The target was a four-helix bundle protein from Candidatus Wildermuthbacteria, possibly a single domain of a larger chain. The site lay mostly along its helices, with a few loop residues alongside.

Target sequence: MNLNRWKTFTKSQQLLMIGSEIMRANVWQRKDDEKFLGALERGMHLIKLCQLDEKWQNAKAMLAGLQEEFQKFSTKSRVDDTSVLYRAL

The binder was an antibody Fv, made of a heavy and a light variable domain.

Starting design: VH: EVQLVESGGGLVQPGGSLRLSCAASGFTFNSLFMHWVRQAPGKGLEWVASIFTFWNIPSYADSVKGRFTISADTSKNTAYLQMNSLRAEDTAVYYCARSVLSDDTSPYGYTIDYWGQGTLVTVSS VL: DIQMTQSPSSLSASVGDRVTITCRASQSIDDGAFAWYQQKPGKAPKLLIYSASRLQSGVPSRFSGSRSGTDFTLTISSLQPEDFATYYCQQSGLLPPITFGQGTKVELK

Predicted structure:
Amino acid sequence: MNLNRWKTFTKSQQLLMIGSEIMRANVWQRKDDEKFLGALERGMHLIKLCQLDEKWQNAKAMLAGLQEEFQKFSTKSRVDDTSVLYRAL
Amino acid sequence: EVQLVESGGGLVQPGGSLRLSCAASGFTFNSLFMHWVRQAPGKGLEWVASIFTFWNIPSYADSVKGRFTISADTSKNTAYLQMNSLRAEDTAVYYCARSVLSDDTSPYGYTIDYWGQGTLVTVSS
Amino acid sequence: DIQMTQSPSSLSASVGDRVTITCRASQSIDDGAFAWYQQKPGKAPKLLIYSASRLQSGVPSRFSGSRSGTDFTLTISSLQPEDFATYYCQQSGLLPPITFGQGTKVELK
Repeated sequence: MNLNRWKTFTKSQQLLMIGSEIMRANVWQRKDDEKFLGALERGMHLIKLCQLDEKWQNAKAMLAGLQEEFQKFSTKSRVDDTSVLYRAL
Repeated sequence: EVQLVESGGGLVQPGGSLRLSCAASGFTFNSLFMHWVRQAPGKGLEWVASIFTFWNIPSYADSVKGRFTISADTSKNTAYLQMNSLRAEDTAVYYCARSVLSDDTSPYGYTIDYWGQGTLVTVSS
Repeated sequence: DIQMTQSPSSLSASVGDRVTITCRASQSIDDGAFAWYQQKPGKAPKLLIYSASRLQSGVPSRFSGSRSGTDFTLTISSLQPEDFATYYCQQSGLLPPITFGQGTKVELK
């Protein structure tokens, strides 16, 4: 997914794509570490694309916080249920 | 066991309103799509509306946009379809359906894995 | 919007026949976005095949799905009496809208 393609989606569509990666991470958490980390990595990429999209100008602090929480799960400094990531959005 | 039970169908005059309910059991509304799909007598399947349950993000077919409202109440494990300004062409069996991710390696697909038995809506003068 | 075109619209077949139903997408879609459903009269649709080629739990192995480009195929290797039904293809990408094919009715010859 590149920035030009990403910008063609609405904010709601962009949220649904991020939500899908959170769902995938939740399914694989403590079941398949490669698939778990892959989902988090894809989700973080989509969040970075949101940070570069002007549709999110008023949500920069929220996006930065969400990126940080994904990174905590990715580095295993946070190991609780990844469903909490839905609440950050 | 996953079950979806629709209710609220019936006979209504053109211009009238109905509210359909879909009570879910055997799973909780976390982060999935709930759908309404209708089938006119003797016709094929037509998507009506979807909602992503955690964020309440709705989507609508053009034919119902502005007249129908999909919603979900996660505390009641129930999805709803409010149908206003009903027309004869809205006559159909209305199915409630659930989607989950269809592939663990692709971010691009949802599959409807469970359907309710449907509720009949008849719009007739 | 993605359009899904099924062929044939109907067919007549005998028990034991090999049946092939084709669904064409108007543009390229991921395998994960594609499913096949069976519907018997008076019943809700039932999932047969998901992710283009994967059998849903409890579906007999005589059902199979495949893909070539934008053409998706449902095959019943040896038609059984319980397989006389209408079959729908469907795309449901990550984002709505959901699009169904118009259906293929399989009838006893």

Binder residues carry the prefix H: or L: for their chain, and target residues have none. Numbering runs sequentially along each chain and follows no antibody scheme. All structures and binding outcomes here were estimated by computation, and none was measured. Each step mutated the baseline, meaning the best design up to that point.

The first step changed H:Ser31 to Trp in CDR-H1 and was expected to enhance affinity. The starting design could not be placed reliably on the target, whereas the new indole ring lay against Leu16, Gly19 and Met23. Glycine leaves a hollow on a helix surface, and a broad ring plausibly covered it while reaching the nonpolar side chains nearby. This design became the baseline.

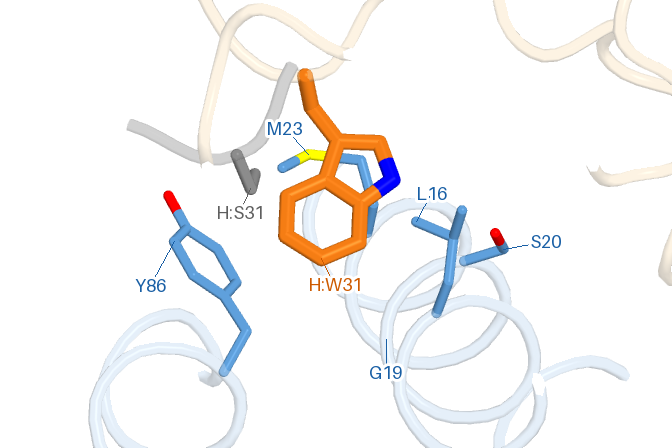
H:Ser31 to Trp near Leu16, Gly19 and Met23, with the old side chain in gray, the new one in orange and target residues in blue. In every panel, a dashed line is a polar contact in that particular model; the text counts only contacts that most of the models share.

In CDR-H3, mutating H:Ser102 to Pro was expected to reduce affinity. The serine had only grazed Arg24, yet with proline the binding arrangement became uncertain. Proline restricts the backbone and lacks an amide hydrogen, so it may have disturbed the shape of the loop. Serine stayed.

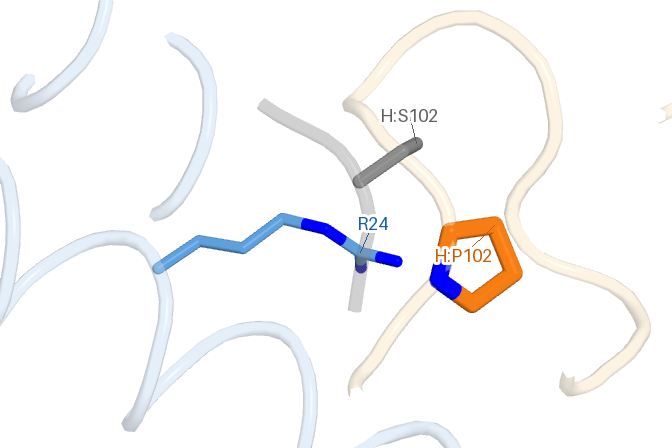
H:Ser102 to Pro, shown with target Arg24.

Changing H:Trp31 to Met lowered predicted affinity and was set aside. Without the ring on Leu16, Gly19 and Met23, no dependable complex emerged. Methionine is hydrophobic but slim and flexible, which suggested that this patch needed size and shape as well as a greasy surface.

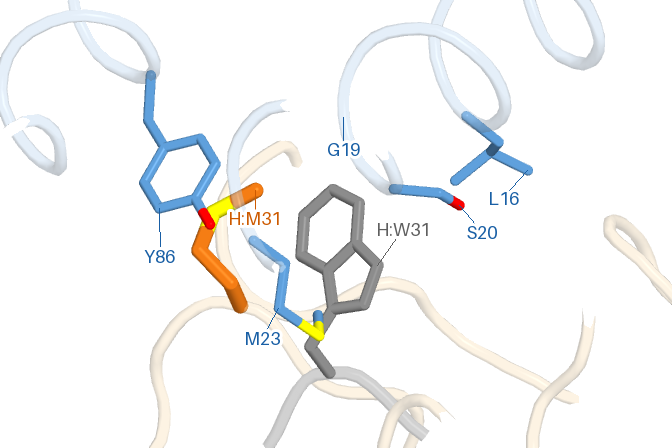
H:Trp31 to Met beside target Leu16, Gly19 and Met23.

The next step, H:Gly109 to Ser in CDR-H3, was expected to leave affinity about the same. Both residues merely brushed Arg24, and the added hydroxyl found no evident partner on the target. The baseline kept its glycine.

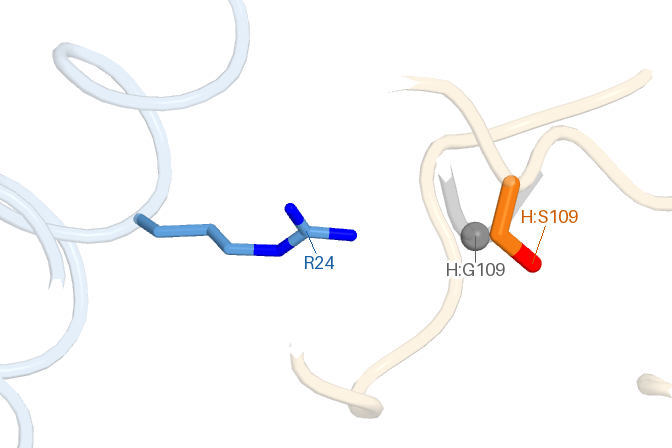
H:Gly109 to Ser, with target Arg24 drawn.

Elsewhere in that loop, H:Asp103 to Ala was expected to enhance affinity. Aspartate had made only glancing contact with Trp28, while alanine nestled against Arg24 and Val27 and formed backbone hydrogen bonds with Arg24 and Trp28. A small, uncharged side chain probably let the loop approach without the cost of stripping water from a carboxylate.

Its neighbors adjusted too. H:Tyr108 settled onto Ser20 and Glu21, H:Thr105 switched its backbone hydrogen bond from Arg42 to Arg24, and H:Ser106 lost its own to Arg24. The alanine was carried forward.

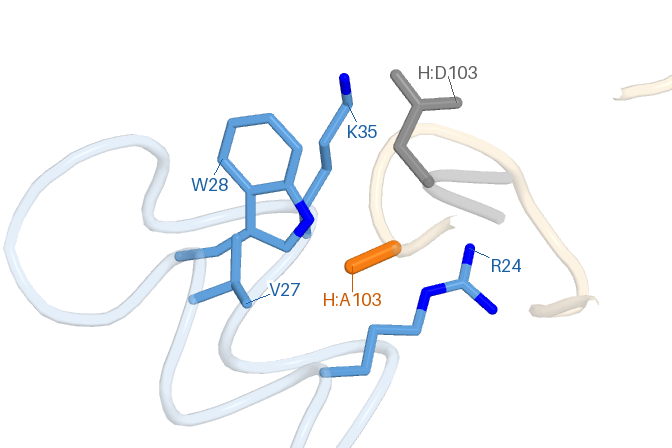
H:Asp103 to Ala among target Arg24, Val27, Trp28 and Lys35.

A drop in expected affinity followed the mutation of L:Leu94 to Phe in CDR-L3. Phenylalanine kept leucine's contact with Met17 and also reached Met1. In the heavy chain, however, H:Ala103 shifted its packing from Arg24 to Trp28, H:Thr105 lost its hydrogen bond to Arg24, and H:Tyr108 left Ser20. The bulkier ring may have bought its local gain at the expense of CDR-H3, and leucine was retained.

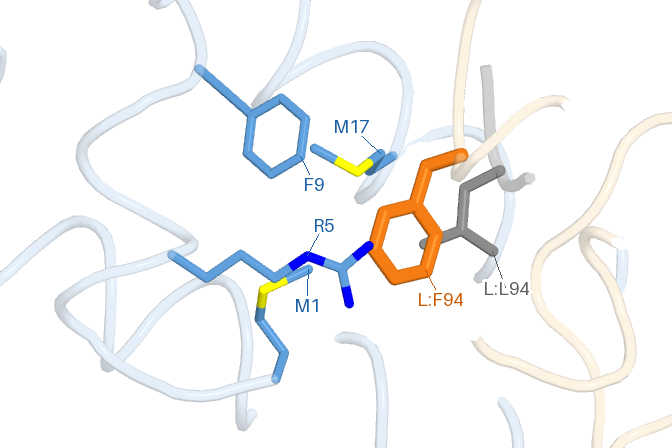
L:Leu94 to Phe with target Met1, Arg5, Phe9 and Met17.

One step paired H:Tyr110 to Phe in CDR-H3 with L:Asp31 to Tyr in CDR-L1, and together they were expected to enhance affinity. H:Tyr110 had touched and hydrogen-bonded to Ser20, whereas phenylalanine, lacking the hydroxyl, rested on Leu16. H:Trp31 took up both kinds of contact with Ser20. On the light chain, an aspartate with no consistent partner gave way to a ring lying against Met1, Arg5 and Phe9.

H:Ser102 also gained a backbone hydrogen bond to Arg24, although H:Ala103 and H:Tyr108 stopped packing against that arginine and H:Phe33 left Leu16. The added aromatic contacts plausibly helped, but this step could not divide the credit. Both mutations entered the baseline.

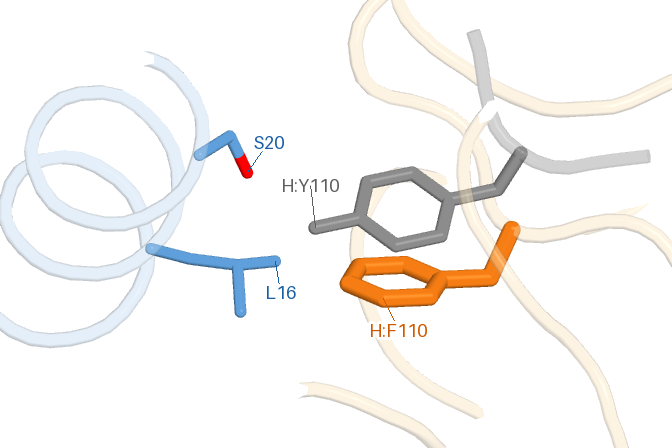
H:Tyr110 to Phe beside target Leu16 and Ser20.

Mutating H:Trp55 to Asn in CDR-H2 was expected to reduce affinity sharply. The tryptophan had covered Leu15 and Leu16, and the variant had no well-defined position on the target. A short polar amide was presumably a poor cover for these leucines, so the baseline stood.

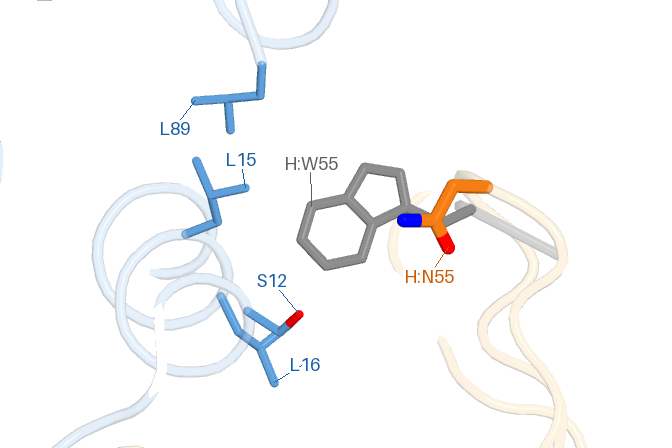
H:Trp55 to Asn with target Ser12, Leu15, Leu16 and Leu89.

Combining H:Tyr108 to Ala in CDR-H3 with L:Tyr31 to Trp brought a large predicted loss of affinity. H:Tyr108 had lain across Met17, Ser20 and Glu21 and hydrogen-bonded to the glutamate, while alanine offered only a backbone hydrogen bond to Arg24. L:Trp31 held on to Met1 but exchanged Arg5 and Phe9 for Met17. New contacts elsewhere, including H:Ser106 with Arg42, evidently did not compensate. Either mutation could have contributed, and neither was kept.

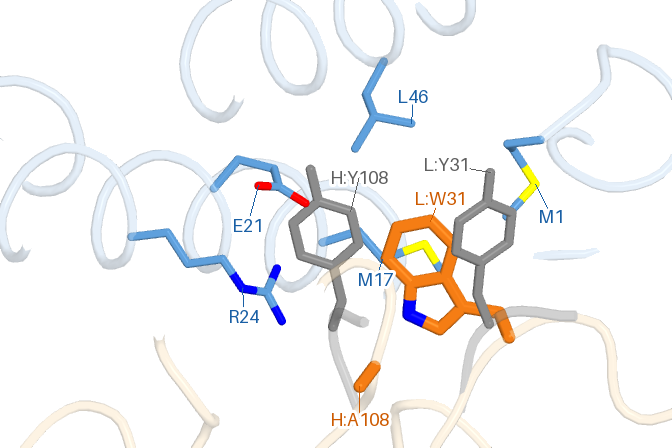
H:Tyr108 to Ala and L:Tyr31 to Trp near target Met1, Met17, Glu21 and Arg24, with the old binder laid onto the new pose.

Another pair, L:Asp30 to Pro in CDR-L1 and L:Leu94 to Phe, was expected to reduce affinity greatly. In the baseline, the aspartate formed a salt bridge with Arg5, and the leucine sat against Phe9, Gln13 and Met17. The variant yielded no trustworthy arrangement and was dropped. Phenylalanine had already been unfavorable on an earlier baseline, and losing the charge pair may have added to that, though proline was never tried alone.

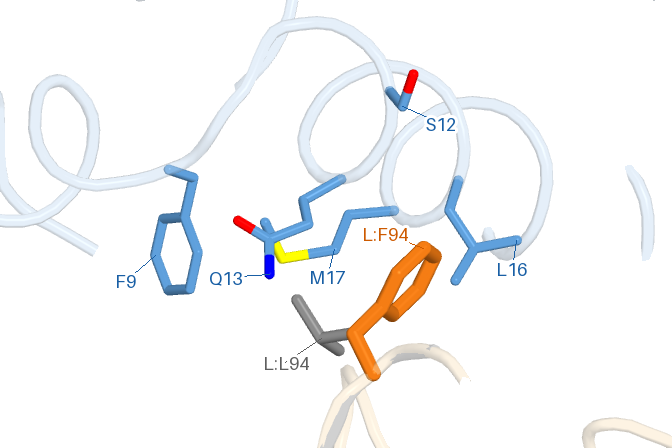
L:Leu94 to Phe near target Phe9, Gln13 and Met17, with the variant laid onto the earlier design's pose.

Reverting H:Trp31 to Ser cut expected affinity steeply. By now the indole spanned Leu16, Gly19, Ser20, Met23, Tyr86 and Leu89 and hydrogen-bonded to Ser20. With serine, the binder's placement became uncertain again, suggesting that the other accepted mutations depended on this anchor. Tryptophan remained.

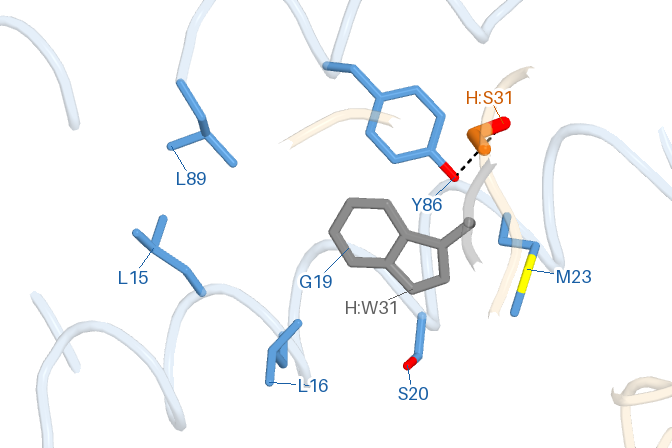
H:Trp31 to Ser among target Leu16, Gly19, Ser20, Met23, Tyr86 and Leu89.

Back in CDR-H3, H:Leu101 to Trp was expected to reduce affinity. Leucine had fitted against Ser20 and Met23, while the larger ring touched Leu16 and Ser20. H:Trp31 gained Leu15 but lost Met23 and Ser20, hydrogen bond included. The two tryptophans appeared to compete for the same stretch of helix, and the mutation was not adopted.

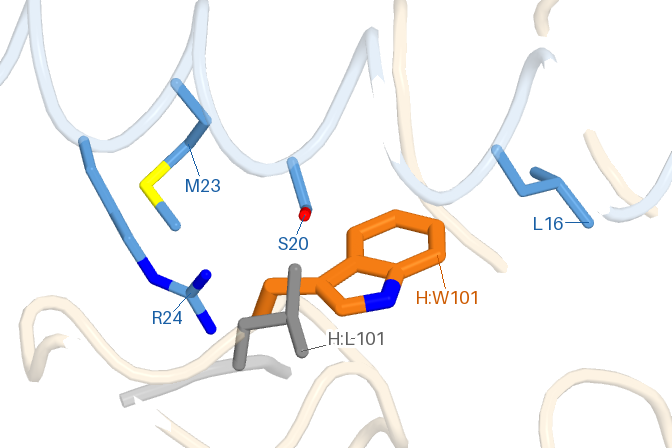
H:Leu101 to Trp with target Leu16, Ser20, Met23 and Arg24.

With H:Trp31 to Asp, predicted affinity fell far below the baseline, which stayed unchanged. The ring's broad contact, from Leu16 and Met23 across to Tyr86, gave way to a complex that could not be modelled with confidence. Aspartate was likely too small for this largely nonpolar patch, and its charge costly to bury.

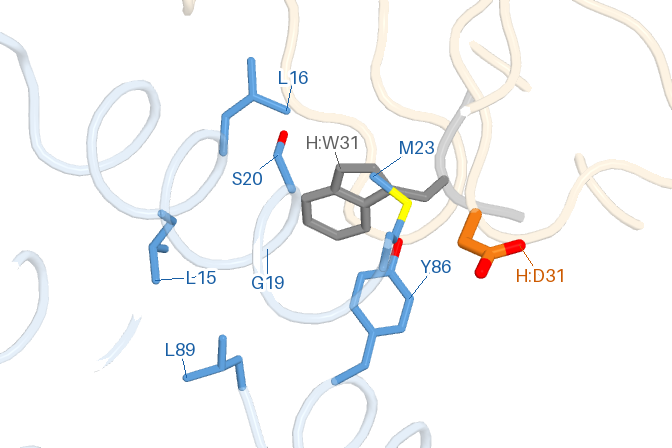
H:Trp31 to Asp beside target Leu16, Ser20, Met23 and Tyr86.

On the light chain, L:Tyr31 to Ser was expected to reduce affinity substantially and was discarded. Tyrosine had leaned on Met1, Arg5 and Phe9, whereas serine made no lasting contact. This single mutation supported a role for the tyrosine in the earlier paired gain, while leaving the contribution of H:Phe110 unresolved.

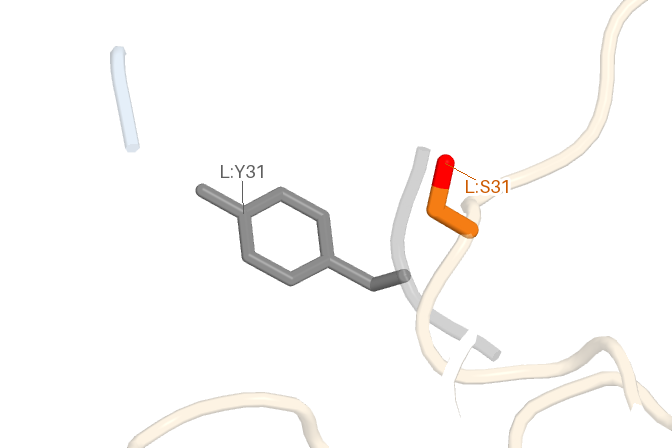
L:Tyr31 to Ser, with the old binder laid onto the new pose.

A large reduction in affinity was expected from H:Tyr108 to Asp. The packing on Met17, Ser20 and Glu21 disappeared along with the hydrogen bond to Glu21, leaving only a faint touch on Arg24. H:Pro107 also lost its backbone hydrogen bond to Arg24, and L:Tyr31 slipped off Arg5. Beyond the missing ring, repulsion from Glu21 may have played a part. The baseline kept tyrosine.

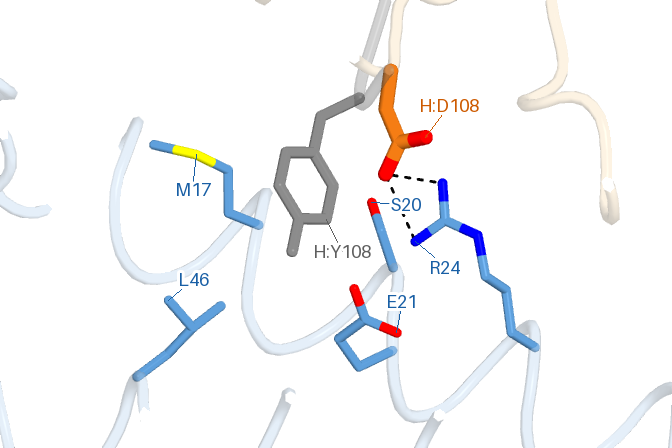
H:Tyr108 to Asp with target Met17, Ser20, Glu21 and Arg24.

Changing H:Trp31 to Ala was expected to reduce affinity severely. Of the patch that tryptophan had covered, alanine reached only Tyr86, and the binder shifted. H:Trp55 moved onto Gly19 and H:Phe52 onto Tyr86, while H:Tyr108 lost Met17 and Ser20 and H:Ser102 lost its hydrogen bond to Arg24. Nearby rings apparently could not stand in for the indole, so the mutation was rejected.

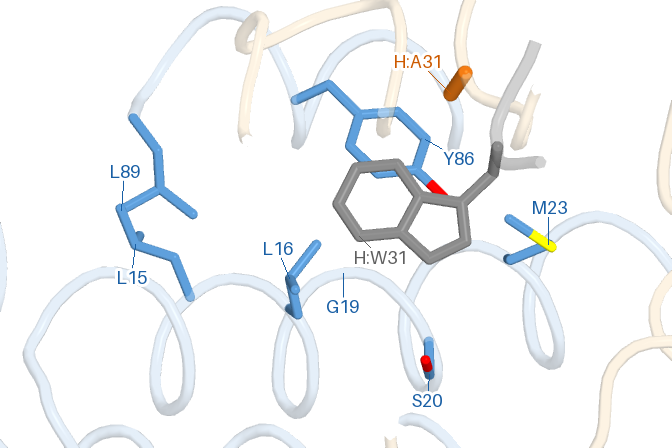
H:Trp31 to Ala among target Leu16, Gly19, Ser20, Met23 and Tyr86.

The best design overall carried H:Ser31 to Trp, H:Asp103 to Ala, H:Tyr110 to Phe and L:Asp31 to Tyr. Its interface was modelled with confidence, and its expected affinity was far above that of the start.

Final design: VH: EVQLVESGGGLVQPGGSLRLSCAASGFTFNWLFMHWVRQAPGKGLEWVASIFTFWNIPSYADSVKGRFTISADTSKNTAYLQMNSLRAEDTAVYYCARSVLSADTSPYGFTIDYWGQGTLVTVSS VL: DIQMTQSPSSLSASVGDRVTITCRASQSIDYGAFAWYQQKPGKAPKLLIYSASRLQSGVPSRFSGSRSGTDFTLTISSLQPEDFATYYCQQSGLLPPITFGQGTKVELK

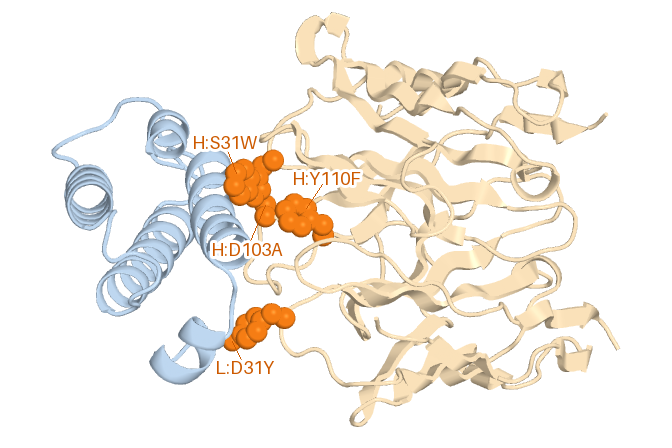
The whole final complex, with the target in pale blue, the binder in pale orange and side chains that differ from the start as orange spheres.

Against this target, the predictions favored aromatic side chains at several positions. H:Trp31 covered the patch around Gly19, H:Trp55 lay on Leu15 and Leu16, H:Tyr108 combined packing with a hydrogen bond to Glu21, and L:Tyr31 engaged Met1, Arg5 and Phe9. They also favored a small, neutral H:Ala103 by Val27 and Trp28, within a loop that made backbone hydrogen bonds to Arg24. Salt bridges from L:Asp30 to Arg5 and from H:Asp104 to Lys35 flanked these contacts, although neither was tested alone.

The predictions argued against replacing those rings with smaller or acidic residues, and against proline at H:102. Extra bulk was not welcome everywhere: at H:101 and L:94 they preferred leucine, probably because the larger rings tried there displaced useful contacts made by other residues.